Side-chain changes in a minibinder against IalB

The target is invasion associated locus B (IalB) protein.

Target sequence: MPVLKNTIAPLALMISLVMPAFAQNAQEDDGSYTLQNAPVKREIALMCRFESECFEAESCAETTFSFDLKGRAGGLTATDMAVEVAMVSEIGDATLIGVRSGSAMSLSGGAFDARHLLTIAEGGAARYTLHYADGPMAISYLGACE

Starting binder sequence: SDEEVKEAIRQAAKRAERAAEKLETNPGMYAIFKGEYISSVYKVQRLWKELLARGFTEEEILPLIQ

All structures here are predicted, and every verdict on binding is computed from them rather than measured.

1. The binder change S39->W is predicted to be harmful. In the second helix, serine rests against target Y132. Tryptophan keeps that contact, spreads over target D113, A114 and D134, and hydrogen-bonds to D113. However, the binder shifts and its K43 loses a salt bridge to D113, which suggests that the ring crowds this site. The starting design remains the incumbent, the best so far, on which the next trial builds.

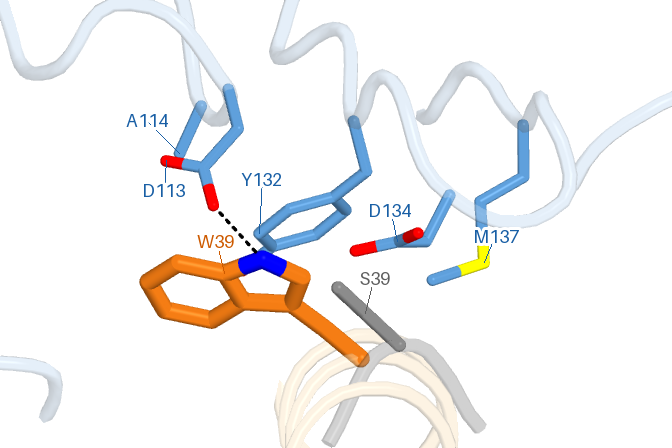
S39->W beside target D113, A114, Y132, D134 and M137, with the old side chain gray, the new one orange and target residues blue. In every panel, a dashed line is a polar contact in that particular model; the text goes by what most predictions agree on, which may be fewer bonds.

2. Y30->A is also predicted to be harmful. Binder Y30 only grazes target E53 and E58, and alanine retains just the faint touch on E53. The pose moves, separating binder A31 from target F55, while binder S39 gains a hydrogen bond to the backbone of target D134. A long side chain here may help position the helix, though its own contacts explain little.

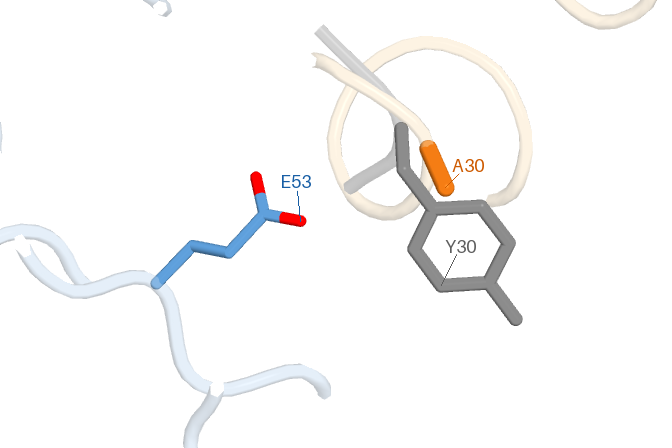
Y30->A near target E53, with the old binder laid onto the new pose.

3. Together, A16->V and A31->R are predicted to be very harmful. Binder A16 has no stable contact, whereas A31 sits against target E53 and F55 and hydrogen-bonds to E53 through its backbone. The variant cannot be placed reliably on the target. Arginine plausibly overfills a space suited to a methyl group, but the valine may also contribute.

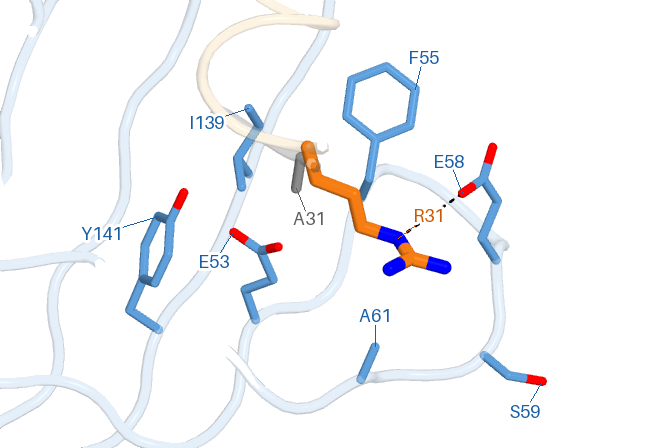
A31->R among target E53, F55, E58, I139 and Y141.

4. The pair K34->E and K43->I is predicted to be severely harmful. Binder K34 lies on target F55 and forms a salt bridge with target E58, while binder K43 pairs with target D113. With both lysines replaced, no dependable pose emerges. The likely cause is lost charge complementarity with an acidic surface, although the share of each change is unknown.

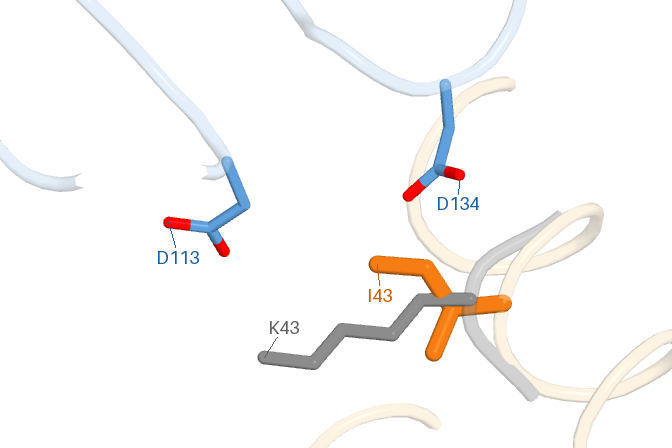
K43->I with target D113 and D134.

5. Combining F33->Y with G35->W is predicted to be very harmful. Binder position 33 trades nonpolar contact with target I91 for a hydrogen bond to target E90. Binder G35 skims target F55, Y132, M137 and I139, and tryptophan there presses on Y132 and M137. Binder A31 gains contact with I139, but K43 loses its bridge to target D113. Glycine may let the helix lie close to the target's strands, though neither change is tested alone.

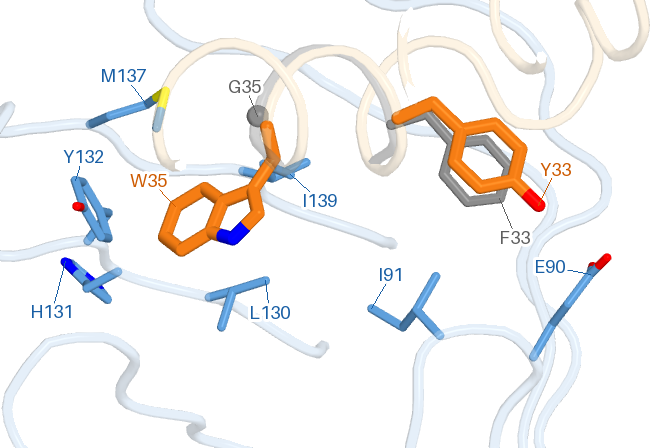
G35->W and F33->Y among target E90, I91, Y132, M137 and I139.

6. R18->W and Q45->Y are together predicted to be helpful. Neither original binder residue holds a steady contact. Tryptophan reaches from the first helix to target L13 and I91, and tyrosine meets target P2. Binder F33 also gains contact with target E90, while A31 parts from target F55. Burial of more nonpolar surface is a reasonable explanation, and both changes pass into the new incumbent.

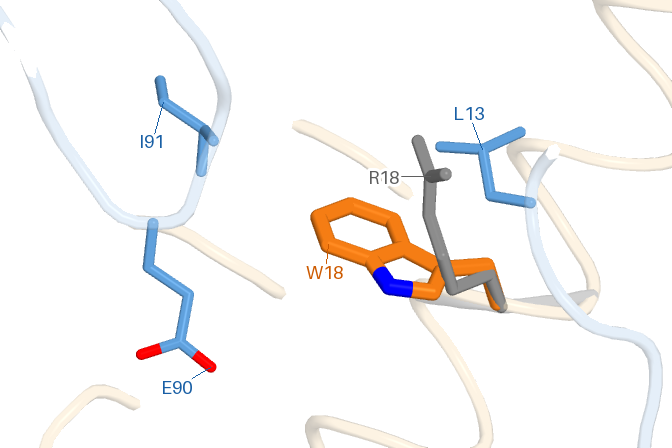
R18->W near target L13, E90 and I91, with the old binder laid onto the new pose.

7. S39->K with E58->F is predicted to be harmful. The lysine keeps serine's contact with target Y132 and forms a salt bridge to target D113, but binder K43 loses its own bridge to that aspartate. Binder E58, in the third helix, only brushes target M1, and phenylalanine finds no lasting partner. Among other rearrangements, binder G28 loses a backbone hydrogen bond to target T64. The new charge pair apparently fails to repay the disturbance.

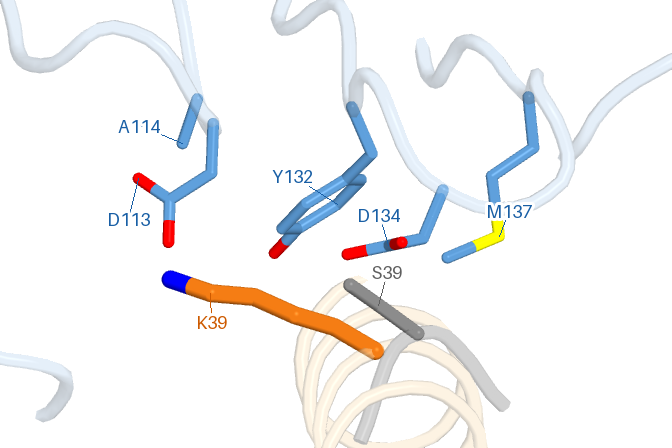
S39->K beside target D113, A114, Y132, D134 and M137.

8. The change E17->Q is predicted to be harmless, leaving the design about level. In the binder's first helix, glutamate makes only glancing contact with target I8, A9 and L11, and glutamine makes none that persists. Binder A31 regains target F55 without evident benefit. The charge at this peripheral position seems to matter little, and the incumbent keeps E17.

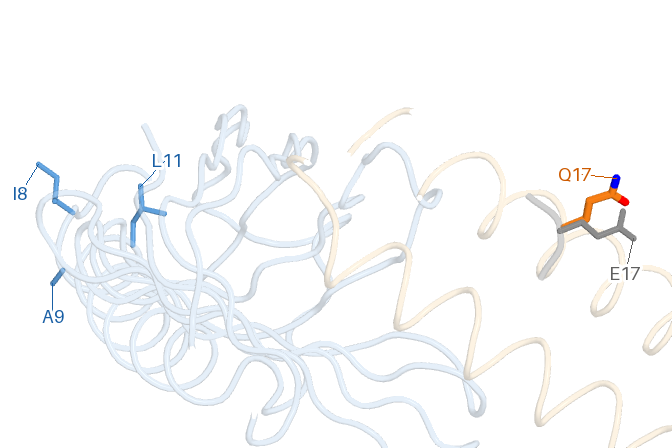
E17->Q near target I8, A9 and L11.

9. I38->L is predicted to be helpful. Both isomers lie against target F55 and M137, so the partners are unchanged. Nearby, binder A31 meets F55 and binder Y42 meets M137, although I32 loses its packing against target Y141. Leucine branches farther from the backbone and generally suits helices better, which may let this stretch settle more comfortably on the hydrophobic patch. L38 joins the incumbent.

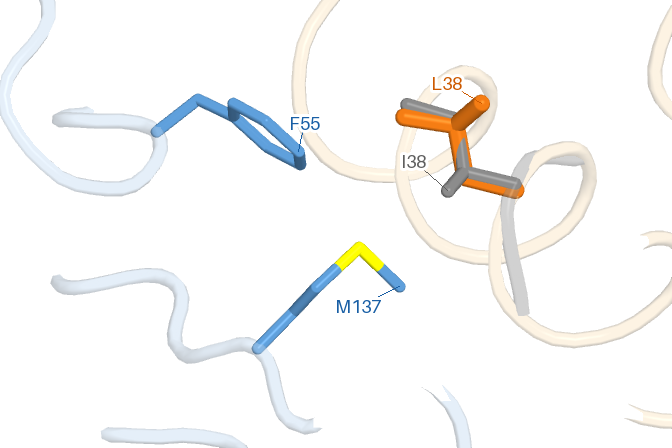
I38->L with target F55 and M137.

10. Made together, K34->M and L38->F are predicted to be harmful. Methionine preserves the contact with target F55 but cannot replace lysine's salt bridge to target E58. Phenylalanine touches target M137 but gives up leucine's contact with F55. The binder moves, and its Y30 gains hydrogen bonds to target E53 and E58. The missing charge, the rigid ring or both could account for the decline.

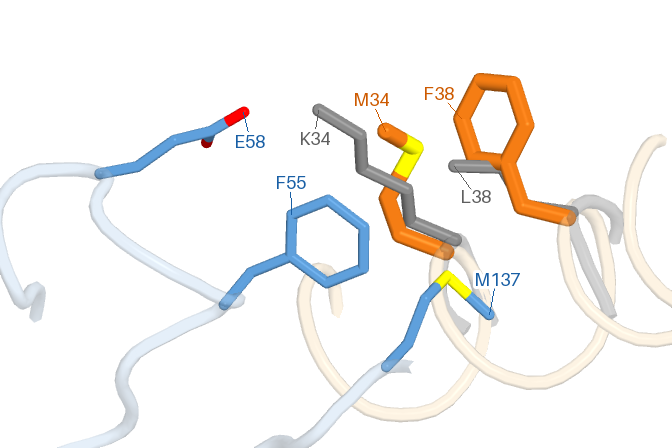
L38->F and K34->M beside target F55, E58 and M137.

11. K22->Q combined with R46->M is predicted to be strongly harmful. Binder K22 forms a salt bridge with target E90, as binder R46 does with target D134, and neither replacement holds a contact. In the shifted pose, binder S39 and K43 engage D134, while Y42 leaves target G135 and M137. The original bridges probably help keep the helices aligned, though their separate roles are unresolved.

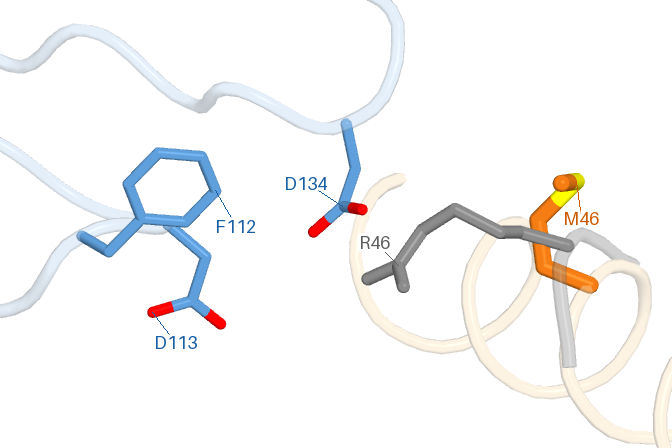
R46->M near target F112, D113 and D134.

12. The changes K34->D and Y42->H are predicted to be very harmful. Aspartate loses lysine's contacts with target F55 and E58, and histidine loses tyrosine's with target D134, G135 and M137. The binder is displaced, breaking the hydrogen bond from its I32 backbone to target Y141. Repulsion between acids and a smaller, more polar ring may each loosen the helix.

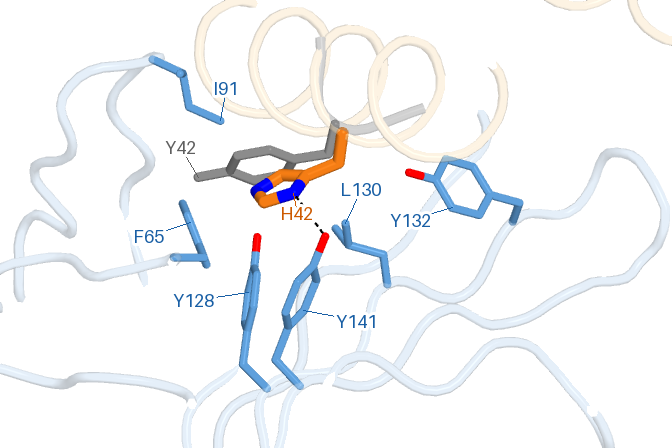
Y42->H with target F65, I91, Y128, L130, Y132 and Y141, the old binder laid onto the new pose.

13. In the loop before the binder's second helix, M29->N is predicted to be harmless, with no clear gain. Methionine rests on target F65 and E90. Asparagine stays against F65 and hydrogen-bonds to its backbone and to target T64 as the pose adjusts. Polar bonds appear to compensate for lost packing at this edge. The incumbent retains M29.

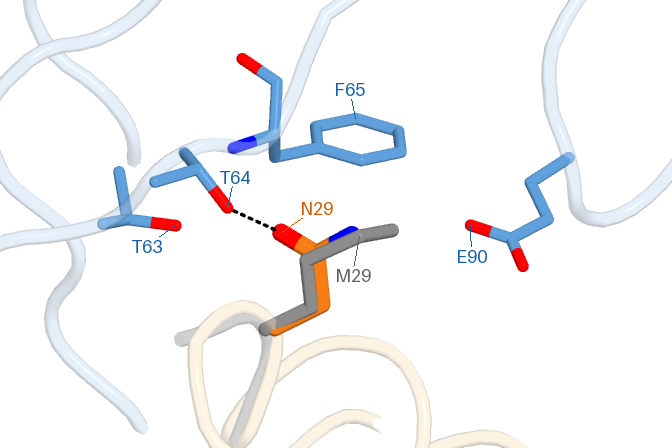
M29->N among target T63, T64, F65 and E90.

14. Pairing Y30->R with S39->K is predicted to be harmful. Arginine, like the tyrosine it replaces, scarcely reaches target E53. Lysine again adds a salt bridge to target D113 while staying against target Y132. However, binder E36 loses its backbone hydrogen bond to Y132, and A31 loses target F55. A long side chain at binder position 39 may disturb the close fit around it, but this trial alone cannot assign the cost.

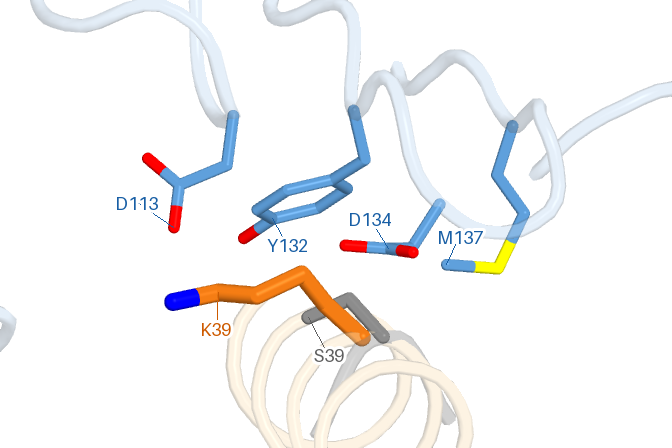
S39->K with target D113, Y132, D134 and M137.

15. Y45->Q, which restores the starting residue, is predicted to be helpful. In the incumbent, binder Y45 no longer has a stable target contact, and glutamine has none either. Elsewhere binder A31 loses target F55, so the contacts do not explain the gain. Q45 is carried into the new incumbent, and the result hints that W18 is the useful part of trial 6.

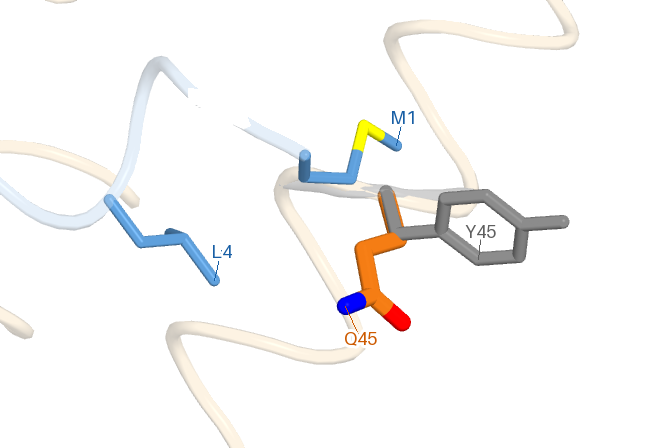
Y45->Q near target M1 and L4, with the old binder laid onto the new pose.

16. E36->D and Y42->S are jointly predicted to be severely harmful. Binder E36 lies against target I91 and Y132, hydrogen-bonding to Y132 through both side chain and backbone, whereas the shorter aspartate hardly reaches either. Serine keeps tyrosine's contact with target D134 but loses G135 and M137. Reach seems to matter at one or both sites, and a new hydrogen bond from binder Y30 to target E58 does not compensate.

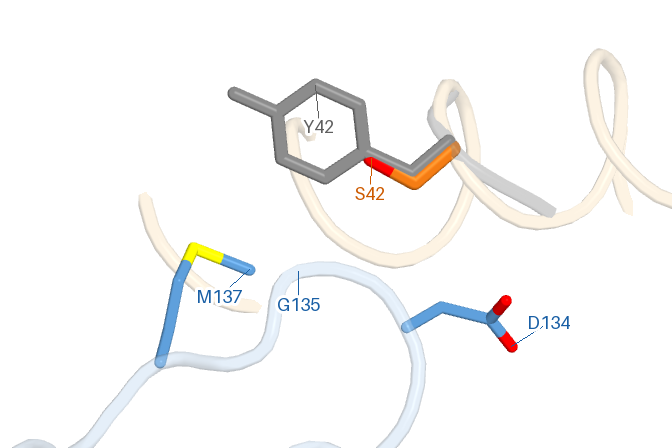
Y42->S beside target D134, G135 and M137.

17. On its own, A31->E is predicted to be very harmful. Binder A31 nestles against target E53 and hydrogen-bonds to it through the backbone, but the glutamate variant has no trustworthy pose. Repulsion from E53 may contribute. Because the variant with arginine here also fares badly in trial 3, lack of room for a long, charged side chain is the more general inference.

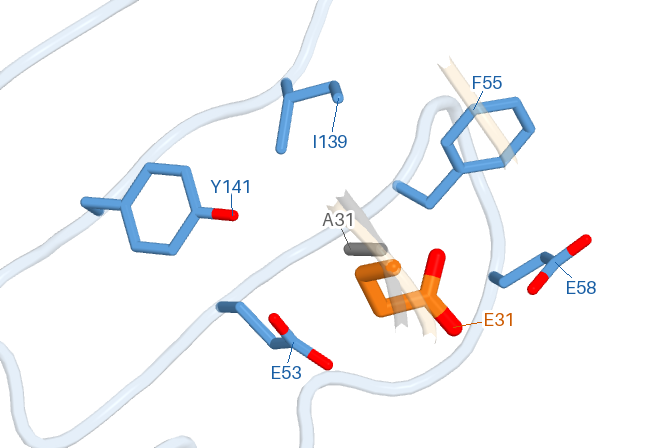
A31->E among target E53, F55, E58, I139 and Y141, with the variant laid onto the earlier design's pose.

18. Y30->R alone is predicted to be harmless, making no appreciable difference, and the incumbent keeps Y30. Tyrosine brushes target E53 and E58, and arginine only E53. Since alanine does worse in trial 2, size may count for more here than aromatic character. The result also points to S39->K as the likely liability in trial 14.

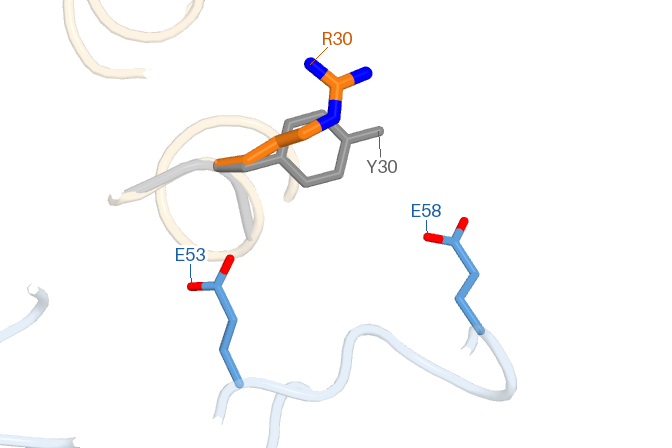
Y30->R near target E53 and E58.

The best design overall is the incumbent from trial 15. It differs from the start by R18->W and I38->L, is predicted to bind far better, and has a confidently modelled interface.

Final binder sequence: SDEEVKEAIRQAAKRAEWAAEKLETNPGMYAIFKGEYLSSVYKVQRLWKELLARGFTEEEILPLIQ

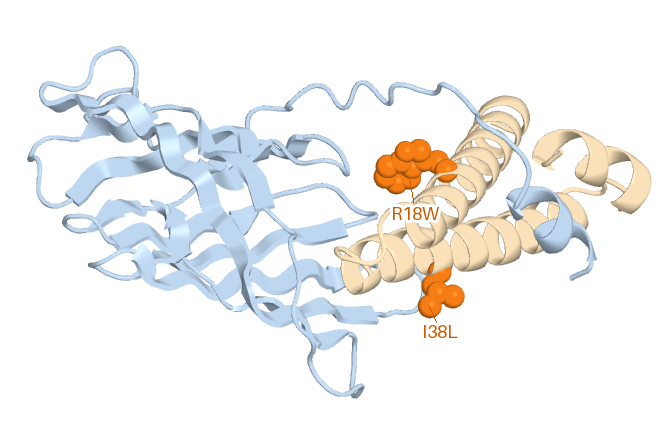
The whole final complex, with the target pale blue, the binder pale orange and the side chains that differ from the start as orange spheres.

The predictions favor a binder that lays a helix closely across the nonpolar and aromatic side chains of IalB. Binder I32 covers target F65 and I91, with F33 and the first helix's W18 also gathered on I91. Leucine is the preferred residue tried at binder position 38, against target F55 and M137. Binder E36 supplies length and hydrogen bonding at target Y132, and Y42 a broad ring over target D134, G135 and M137. Around this core, the favored designs keep positive charges at binder K22, K34, K43 and R46, facing target E90, E58, D113 and D134 respectively. The support for these charges, and for E36 and Y42, comes from paired changes, so their individual weights are uncertain.

Where the helix approaches the target closely, the predictions favor small residues: alanine at binder position 31, serine at 39 and probably glycine at 35. Binder positions 17, 29 and 30 allow some variety, although 30 appears to need a sizeable side chain. The changes to avoid are those that add bulk at the close approaches, shorten the side chains at 36 and 42, or remove or reverse the positive charges facing the target's acids, even when they bring new contacts.